# Substitutions in a minibinder against an SMI1 / KNR4 family protein

The target is an SMI1 / KNR4 family (SUKH-1) protein from Chitinophaga.

Target sequence: MNDLLKKLVSGLDQNPPLTEEQFHTILRDIPVNFPSDYLAYMKEFNGGEGVIGENGRYVRFWPFQELLEANEDYAVDKFAPGLFFIGSDGGDTAIGLKKEEGFFIEVPFIGMSDEEAVERGGTFTDLLIFLSR

Starting binder sequence: MRERRRRRIRRRRLRRIMRLLRARANFIMQRGDETNEEEAEKLLRSMKKLLEELDDEGDRKEMEKMIEAFEEFLEERRQQ

Structure prediction before any mutation:
């Protein structure tokens, strides 16, 4: 995991990591081409909650084992079938990815659709840089 | 039948959002003055947006109580 990424997430709490077997079992069922730096983050810290960087925004990245249930609960396949959610800003904004491209996006929870998604970066580090502003 | 299923899915989704917003509001109120005003106001706007979408009277009353508590919290902060 690169040093900039580590610095940007240093203010977040962490979750217990999954074993390699648990991680790969879950990953197999998720229909997303995840960027490698997101997978590295999730393998080491398994999500987190807090402020990105020194003066960034509040986020919560859900634990890896919670992703499929969360996306089912939010009915993402029904309302925004091209997206997959990985967390939130603690308000009305979901953070996720475009399933095929693996490109990070923000979209409102209320009124979600593929068309409402706003692109935020092609790597997890790029997303974190954006959120750190 | 399809309409009933759609209403169930919508209600489940909105309740999940409500739990997310409540958790954030509780986090802010417990931490006191550590959250900047813009983040707190954004959360308040999100709560009001959700209230407009809620159909269930119990859910609406619950969200209204949370909004009122959070507004009172913000008012007390501004007066200090």
């Amino acid at each position: 995991m690169n040093d900039l990424l580590k610095k940007l997430v240093s203010g977040l709490d962490q979750n217990p990591p999954l074993t390699e077997e648990q991680f790969h079992t879950i990953l197999r069922d998720i229909p997303v081409n995840f960027p490698s730096d997101y997978l590295a983050y999730m393998k080491e810290f398994n999500g987190g909650e807090g402020v990105i960087g020194e003066n960034g925004r509040y986020v919560r990245f859900w634990p890896f084992q919670e992703l499929l249930e969360a996306n089912e609960d939010y009915a993402v396949d029904k309302f925004a079938p091209g997206l997959f959610f990985i967390g939130s800003d603690g308000g009305d904004t979901a953070i996720g990815l475009k399933k095929e491209e693996g490109f990070f996006i923000e979209v409102p929870f209320i009124g979600m659709s593929d068309e409402e998604a706003v692109e935020r970066g092609g790597t997890f580090t790029d997303l974190l840089i954006f959120l750190s502003r | 039948m399809r309409e009933r299923r759609r209403r169930r899915i919508r209600r489940r989704r909105l309740r999940r959002i409500m739990r997310l917003l409540r958790a954030r509001a509780n986090f802010i109120m417990q931490r006191g003055d550590e959250t900047n005003e813009e983040e707190a106001e954004k959360l308040l706007r999100s709560m009001k947006k959700l209230l407009e979408e809620l159909d269930d009277e119990g859910d609406r009353k619950e969200m209204e109580k949370m909004i009122e508590a959070f507004e009172e919290f913000l008012e007390e902060r501004r007066q200090q």

Every structure and binding outcome described here is a computational prediction, not a measurement.

## E34L

What happens when leucine replaces E34 in the binder's loop? The substitution is expected to hurt. E34 has no stable contact with the target, yet the leucine variant cannot be docked with confidence. The contacts do not explain this, and the starting binder remains the working design.

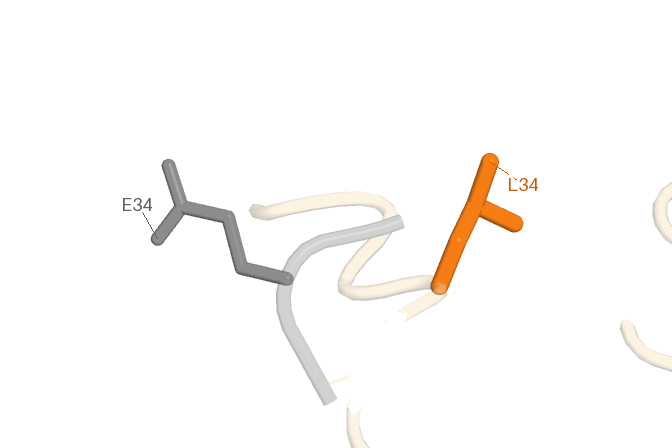
E34L laid onto the earlier pose, with the old side chain gray and the new one orange; target residues, blue in these close-ups, are too distant to appear. Each close-up shows one of several predicted models, with close polar atoms joined by dashes; the text goes by what most predictions agree on, which may be fewer bonds.

## I9N

Can the binder's first helix take a polar asparagine at position 9? The modelled interface deteriorates. I9 rests against target K78, whereas the variant has no reliable pose. Asparagine offers less nonpolar surface and favors helices less, and either could contribute. I9 stays.

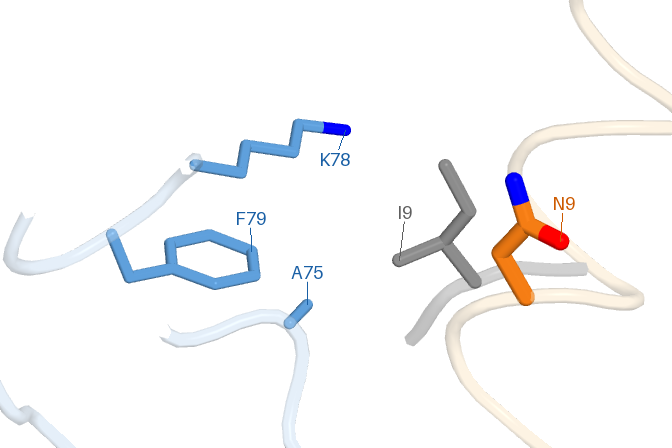
I9N with target A75, K78 and F79.

## R24K

Does it matter which positive residue occupies position 24, later in the first helix? Lysine is expected to help greatly. Like arginine, it lies against target Y58 and G90, but the surroundings adjust. Binder R13 gains a hydrogen bond to the backbone of target Y74, binder F27 reaches target G50, and binder L20 trades target G90 and G91 for W62. Binder R6 also no longer sits near the like-charged target K78. The slimmer lysine may let the helix settle better. This variant becomes the working design.

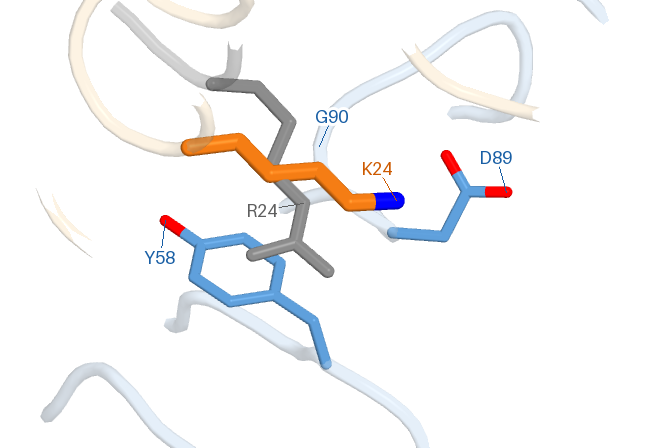
R24K with target Y58, D89 and G90.

## L43N

How does asparagine fare in place of L43 in the second helix? It is predicted to be harmful. Both residues only graze target G90, and binder E39 even gains contact with target Y58. The interface gives no clear reason, though leucine may support the binder's own fold. L43 is kept.

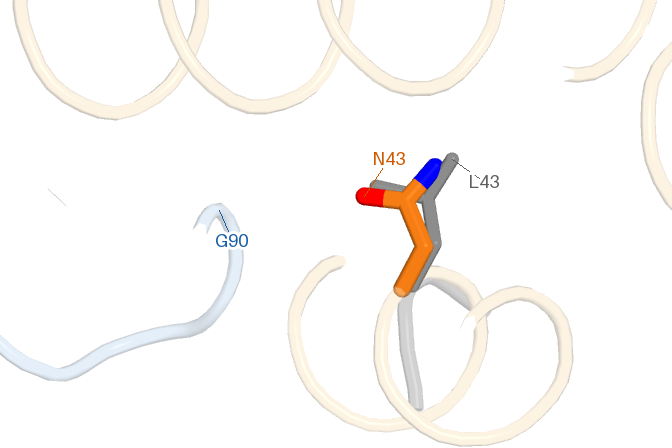
L43N with target G90.

## E34L on the R24K background

With K24 in place, what does the loop leucine do? The modelled interface deteriorates sharply. E34 brushes target V51 and G56, while leucine makes no lasting contact. Binder R31 loses its salt bridge to target D13, and binder R13 loses both its hydrogen bond to the target Y74 backbone and its packing on F79. Glutamate perhaps helps the loop hold a shape that positions the rest of the binder. The working design keeps E34.

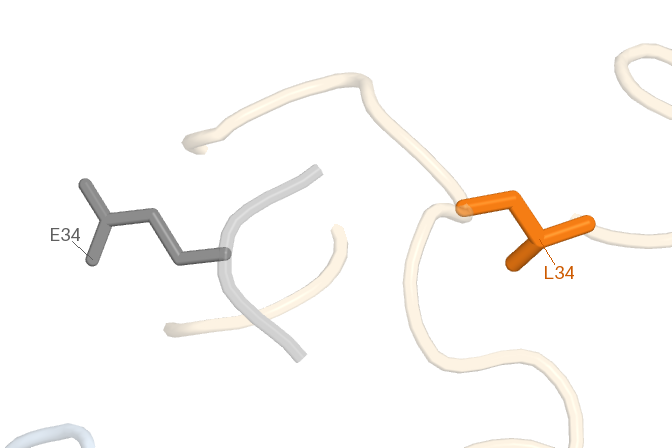
E34L, with the old binder laid onto the new pose and no target residue near enough to draw.

## L20F

Is phenylalanine a suitable replacement for L20, midway along the first helix? It is predicted to be very harmful. Leucine nestles against target W62 and F109, but with phenylalanine no trustworthy pose emerges. Although those neighbors are aromatic, a broad, rigid ring probably does not fit the available space. The substitution is dropped.

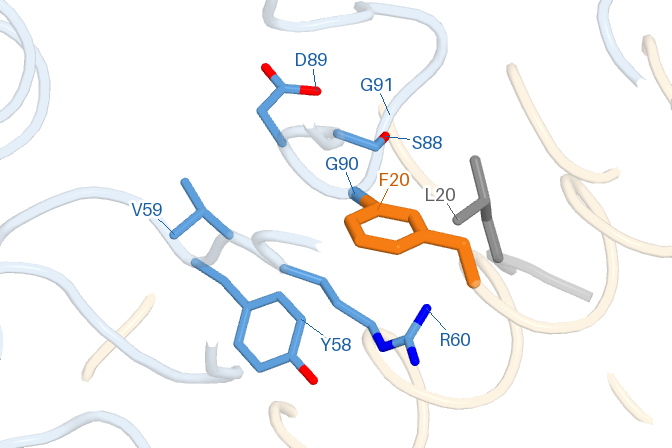
L20F with target Y58, V59, R60, S88, D89, G90 and G91.

## K42E

What follows from reversing the charge at position 42 in the second helix? This is expected to hurt badly. Neither side chain touches the target consistently, but the pose shifts. Binder N36 loses its hydrogen bonds to the backbone of target N55 and G56, and binder R13 loses its bond to the target Y74 backbone. Target D89, which pairs with K42 in the starting design, may repel the glutamate. K42 stays.

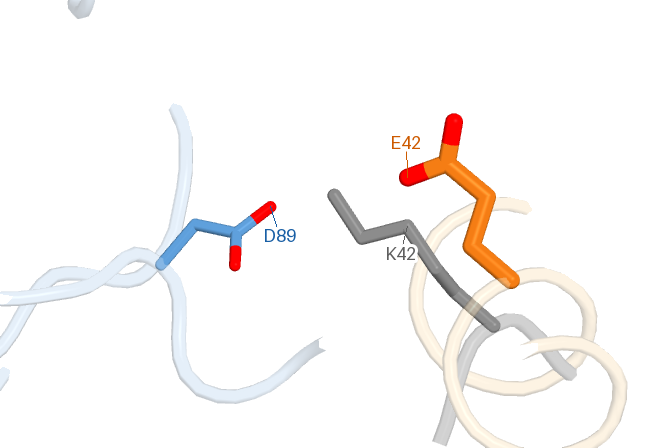
K42E with target D89.

## I17L

Does swapping I17 for its isomer alter anything in the first helix? Yes, the modelled interface improves. Isoleucine packs against target Y74 and F109, whereas leucine contacts F109 and I110. Leucine branches farther from the backbone, which may suit this hydrophobic target loop, and it also favors helices. Although binder N36 no longer packs on target G56, I17L joins R24K in the working design.

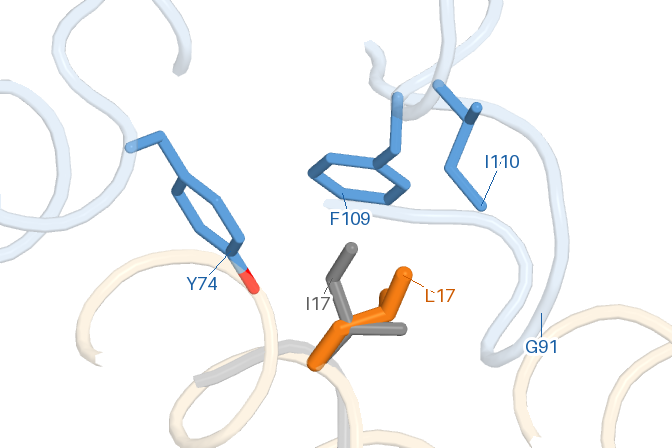
I17L with target Y74, G91, F109 and I110.

## S46A

What if S46, in the second helix, loses its hydroxyl? The change is predicted to be very harmful. Serine sits against target G91 and hydrogen-bonds to D92. Alanine cannot make that bond and keeps no regular contact, and the binder docks differently. The hydroxyl appears to anchor this helix to the target loop, so S46 is retained.

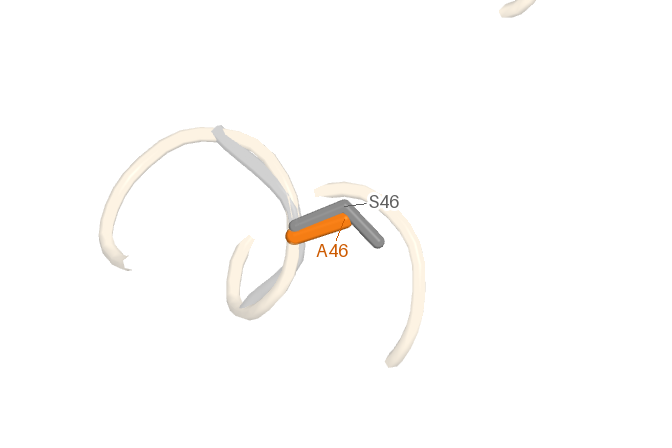
S46A, with the old binder laid onto the new pose and no target residue within drawing range.

## R16V

Could valine stand in for R16 in the first helix? The modelled interface deteriorates severely. Arginine lies along A70, D73 and Y74 of a target helix and forms a salt bridge with D73. The valine variant yields no dependable pose, plausibly because a short, uncharged side chain can reproduce neither the packing nor the ion pair. R16 remains.

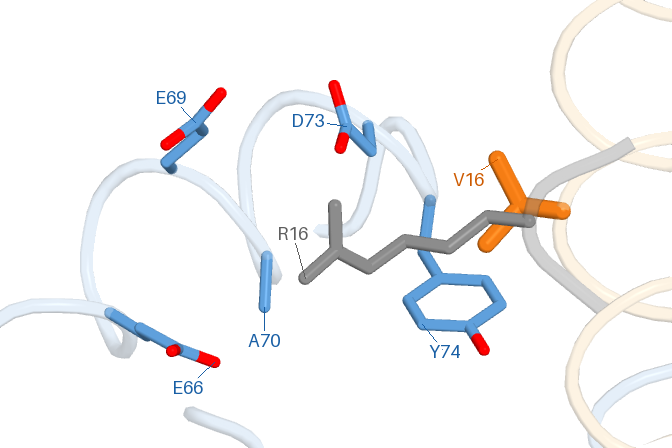
R16V with target E66, E69, A70, D73 and Y74.

## K24R

Now that L17 is present, what does restoring arginine at position 24 do? It is expected to hurt considerably. Both residues pack on target Y58 and G90, but only lysine hydrogen-bonds to the D89 backbone. The binder also loses the contacts of F27, R31 and N36 with target G50, D13 and N55, respectively. New salt bridges, from binder R19 to target D73 and binder K42 to target D89, apparently do not compensate. Lysine is thus favored in both backgrounds and stays.

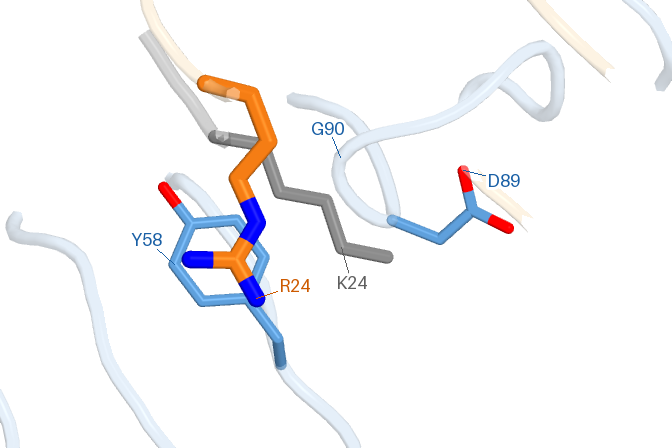
K24R with target Y58, D89 and G90.

## R16K

Is lysine interchangeable with arginine at position 16? No, it is predicted to be highly harmful. Lysine still touches target Y74 but gives up A70 and D73, including the salt bridge. Farther away, binder S46 loses its hydrogen bond to target D92, and binder R13 leaves target A75. Taken with the valine result, this suggests that the site needs arginine's reach and broad guanidinium group, beyond charge alone. R16 is kept.

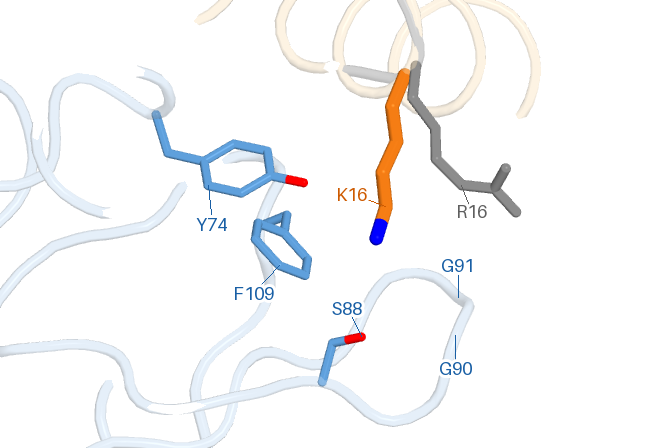
R16K, with the old binder laid onto the new pose, beside target Y74, S88, G90, G91 and F109.

## R12K

How does the same exchange fare one helical turn earlier? Here it is predicted to be harmless, though no better. Lysine keeps arginine's packing against target D73 without the salt bridge, and binder N36 gains contact with target N55. This particular ion pair seems dispensable. The working design is unchanged.

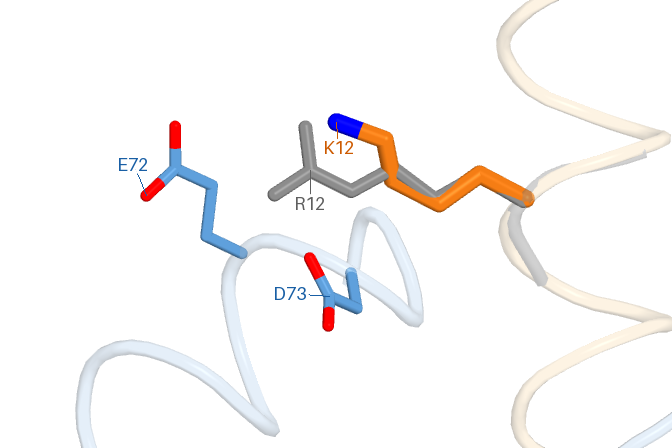
R12K with target E72 and D73.

## T35L

What does leucine do at position 35 of the binder's loop? The modelled interface is about as good as before. Threonine just skims target V51, while leucine packs against V51 and Y58. The extra nonpolar contact brings no clear predicted gain, so T35 stays.

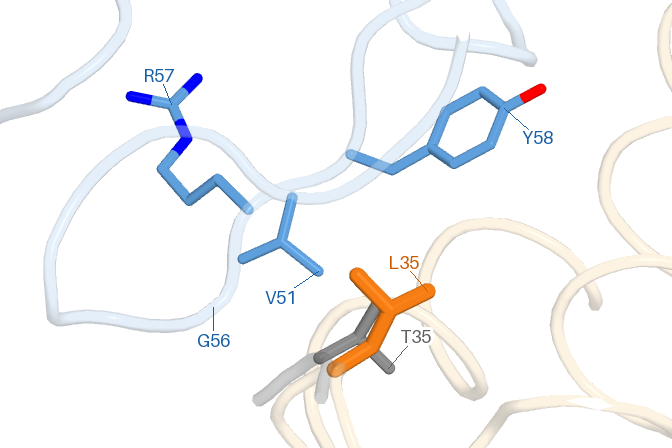
T35L with target V51, G56, R57 and Y58.

## A23Y

What comes of enlarging A23 in the first helix to tyrosine? This is expected to hurt a great deal. Alanine makes only glancing contact with E49, Y58 and R60 on the target's strands, and the tyrosine variant cannot be placed reliably. A stiff ring may be unable to bend around these residues, and it offers no charge to pair with them. The variant is set aside.

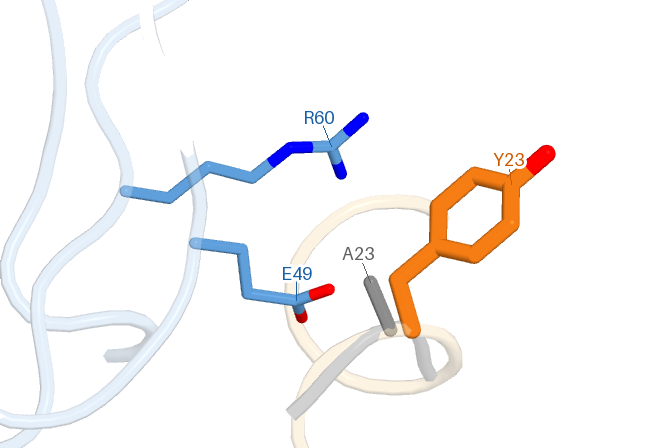
A23Y laid onto the earlier pose, with target E49 and R60.

## R12F

Can an aromatic residue serve at position 12? The modelled interface deteriorates. Phenylalanine, like lysine, packs on target D73 without a salt bridge, and binder N36 again picks up target N55. Since the listed changes match, the lost bridge alone cannot explain the difference. More likely, a positive, flexible side chain suits the acidic target E72 and D73 better than a nonpolar ring does. R12 remains.

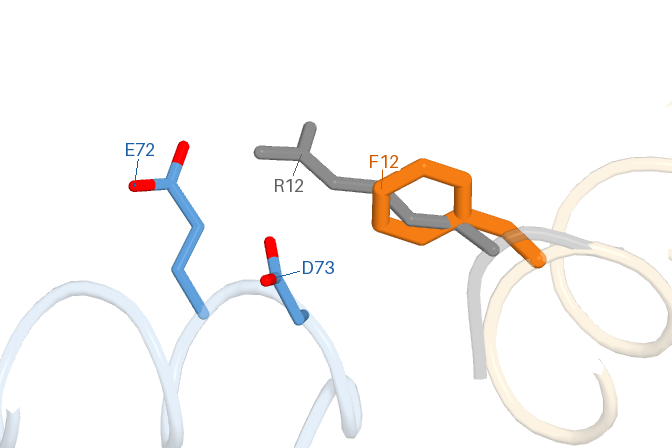
R12F with target E72 and D73.

## A23R

What about arginine at position 23? It is predicted to be helpful. Where alanine scarcely reaches the target, arginine packs against E49 and R60 and forms a salt bridge with E49. That pairing seems to outweigh the nearby positive charge of target R60. Unlike tyrosine, arginine can flex toward an oppositely charged partner, so size alone is unlikely to be the limit here. A23R enters the working design.

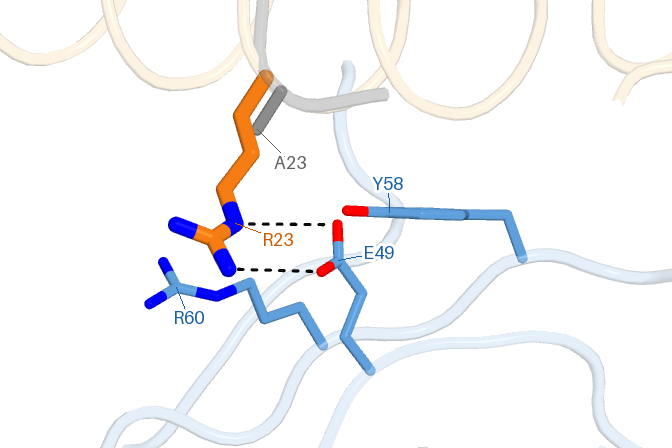
A23R with target E49, Y58 and R60.

## L20E

What is the effect of putting a negative charge at position 20? It is predicted to be harmless, with no clear benefit. Leucine now packs on target S88, G90 and F109. Glutamate instead forms a salt bridge with target R60, and both contacts and hydrogen-bonds to W62 and S88. Binder R16 gains a salt bridge to target E69, while binder R23 loses its packing on target E49. The polar bonds may roughly repay the lost hydrophobic contact and the cost of shedding water. L20 is retained.

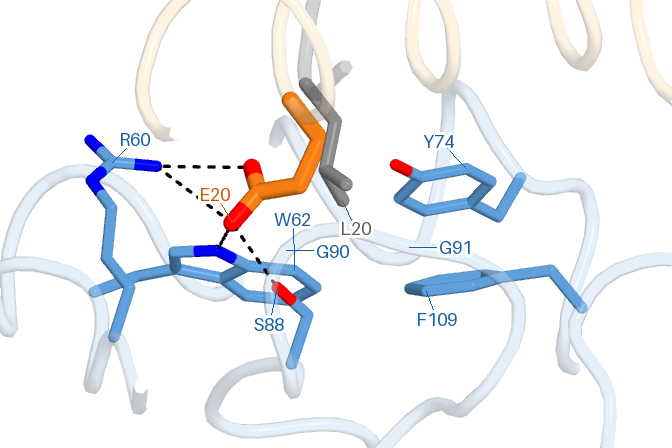
L20E with target R60, W62, Y74, S88, G90, G91 and F109.

## L50V

Does shortening L50 in the second helix matter? The modelled interface holds about level. Both leucine and valine only brush target I110. Binder S46 gains a hydrogen bond to the target D92 backbone and binder K49 gains contact with target I110, without a net predicted advantage. L50 stays.

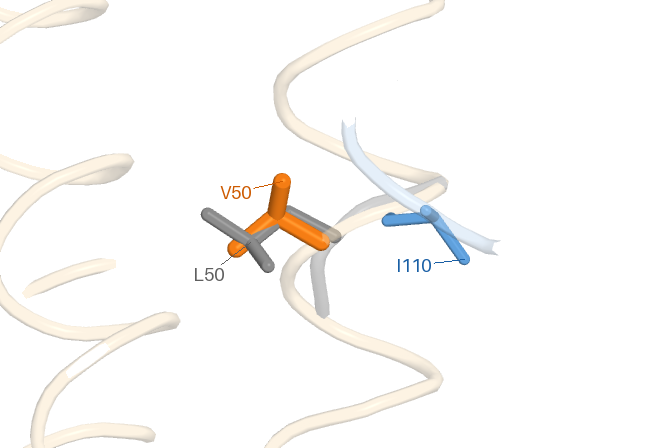
L50V with target I110.

## The final design

The best design carries I17L+A23R+R24K. It is predicted to be far better than the starting binder, and its interface is modelled with confidence.

Final binder sequence: MRERRRRRIRRRRLRRLMRLLRRKANFIMQRGDETNEEEAEKLLRSMKKLLEELDDEGDRKEMEKMIEAFEEFLEERRQQ

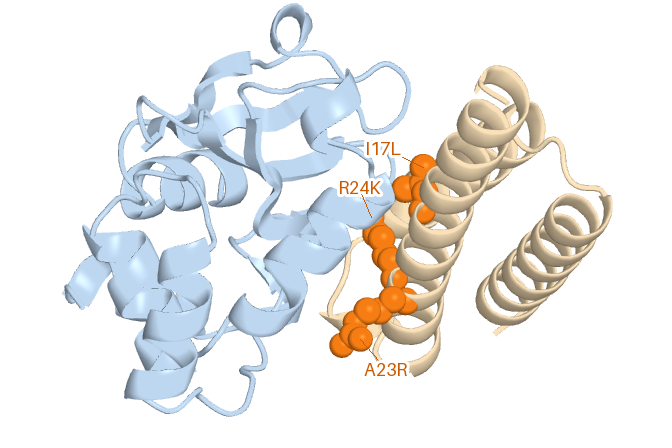
The final complex, with the target pale blue, the binder pale orange and the side chains that differ from the start as orange spheres.

## What the predictions favor for this target

The binder's first helix carries most of the interface. Facing the target helix around D73 and Y74, the predictions favor arginine specifically at binder position 16 and either arginine or lysine at 12. Binder R13, never substituted, hydrogen-bonds to the backbone of target Y74 and F109.

In the middle of the helix, leucine is favored at 17, against target F109 and I110. Position 20 accepts leucine or a glutamate that finds polar partners. Toward the target's strands, the predictions favor arginine at 23, paired with target E49, and lysine at 24, beside target Y58 and the D89 backbone.

In the second helix, the hydroxyl of S46 appears important for holding target D92. E34, L43 and, as judged in the starting design, I9 are also worth keeping, while positions 35 and 50 tolerate the substitutions tried.

The predictions argue against aromatic rings at 12, 20 and 23, a negative charge at 42, and assuming that arginine and lysine are equivalent. Added contacts alone do not ensure a better modelled interface.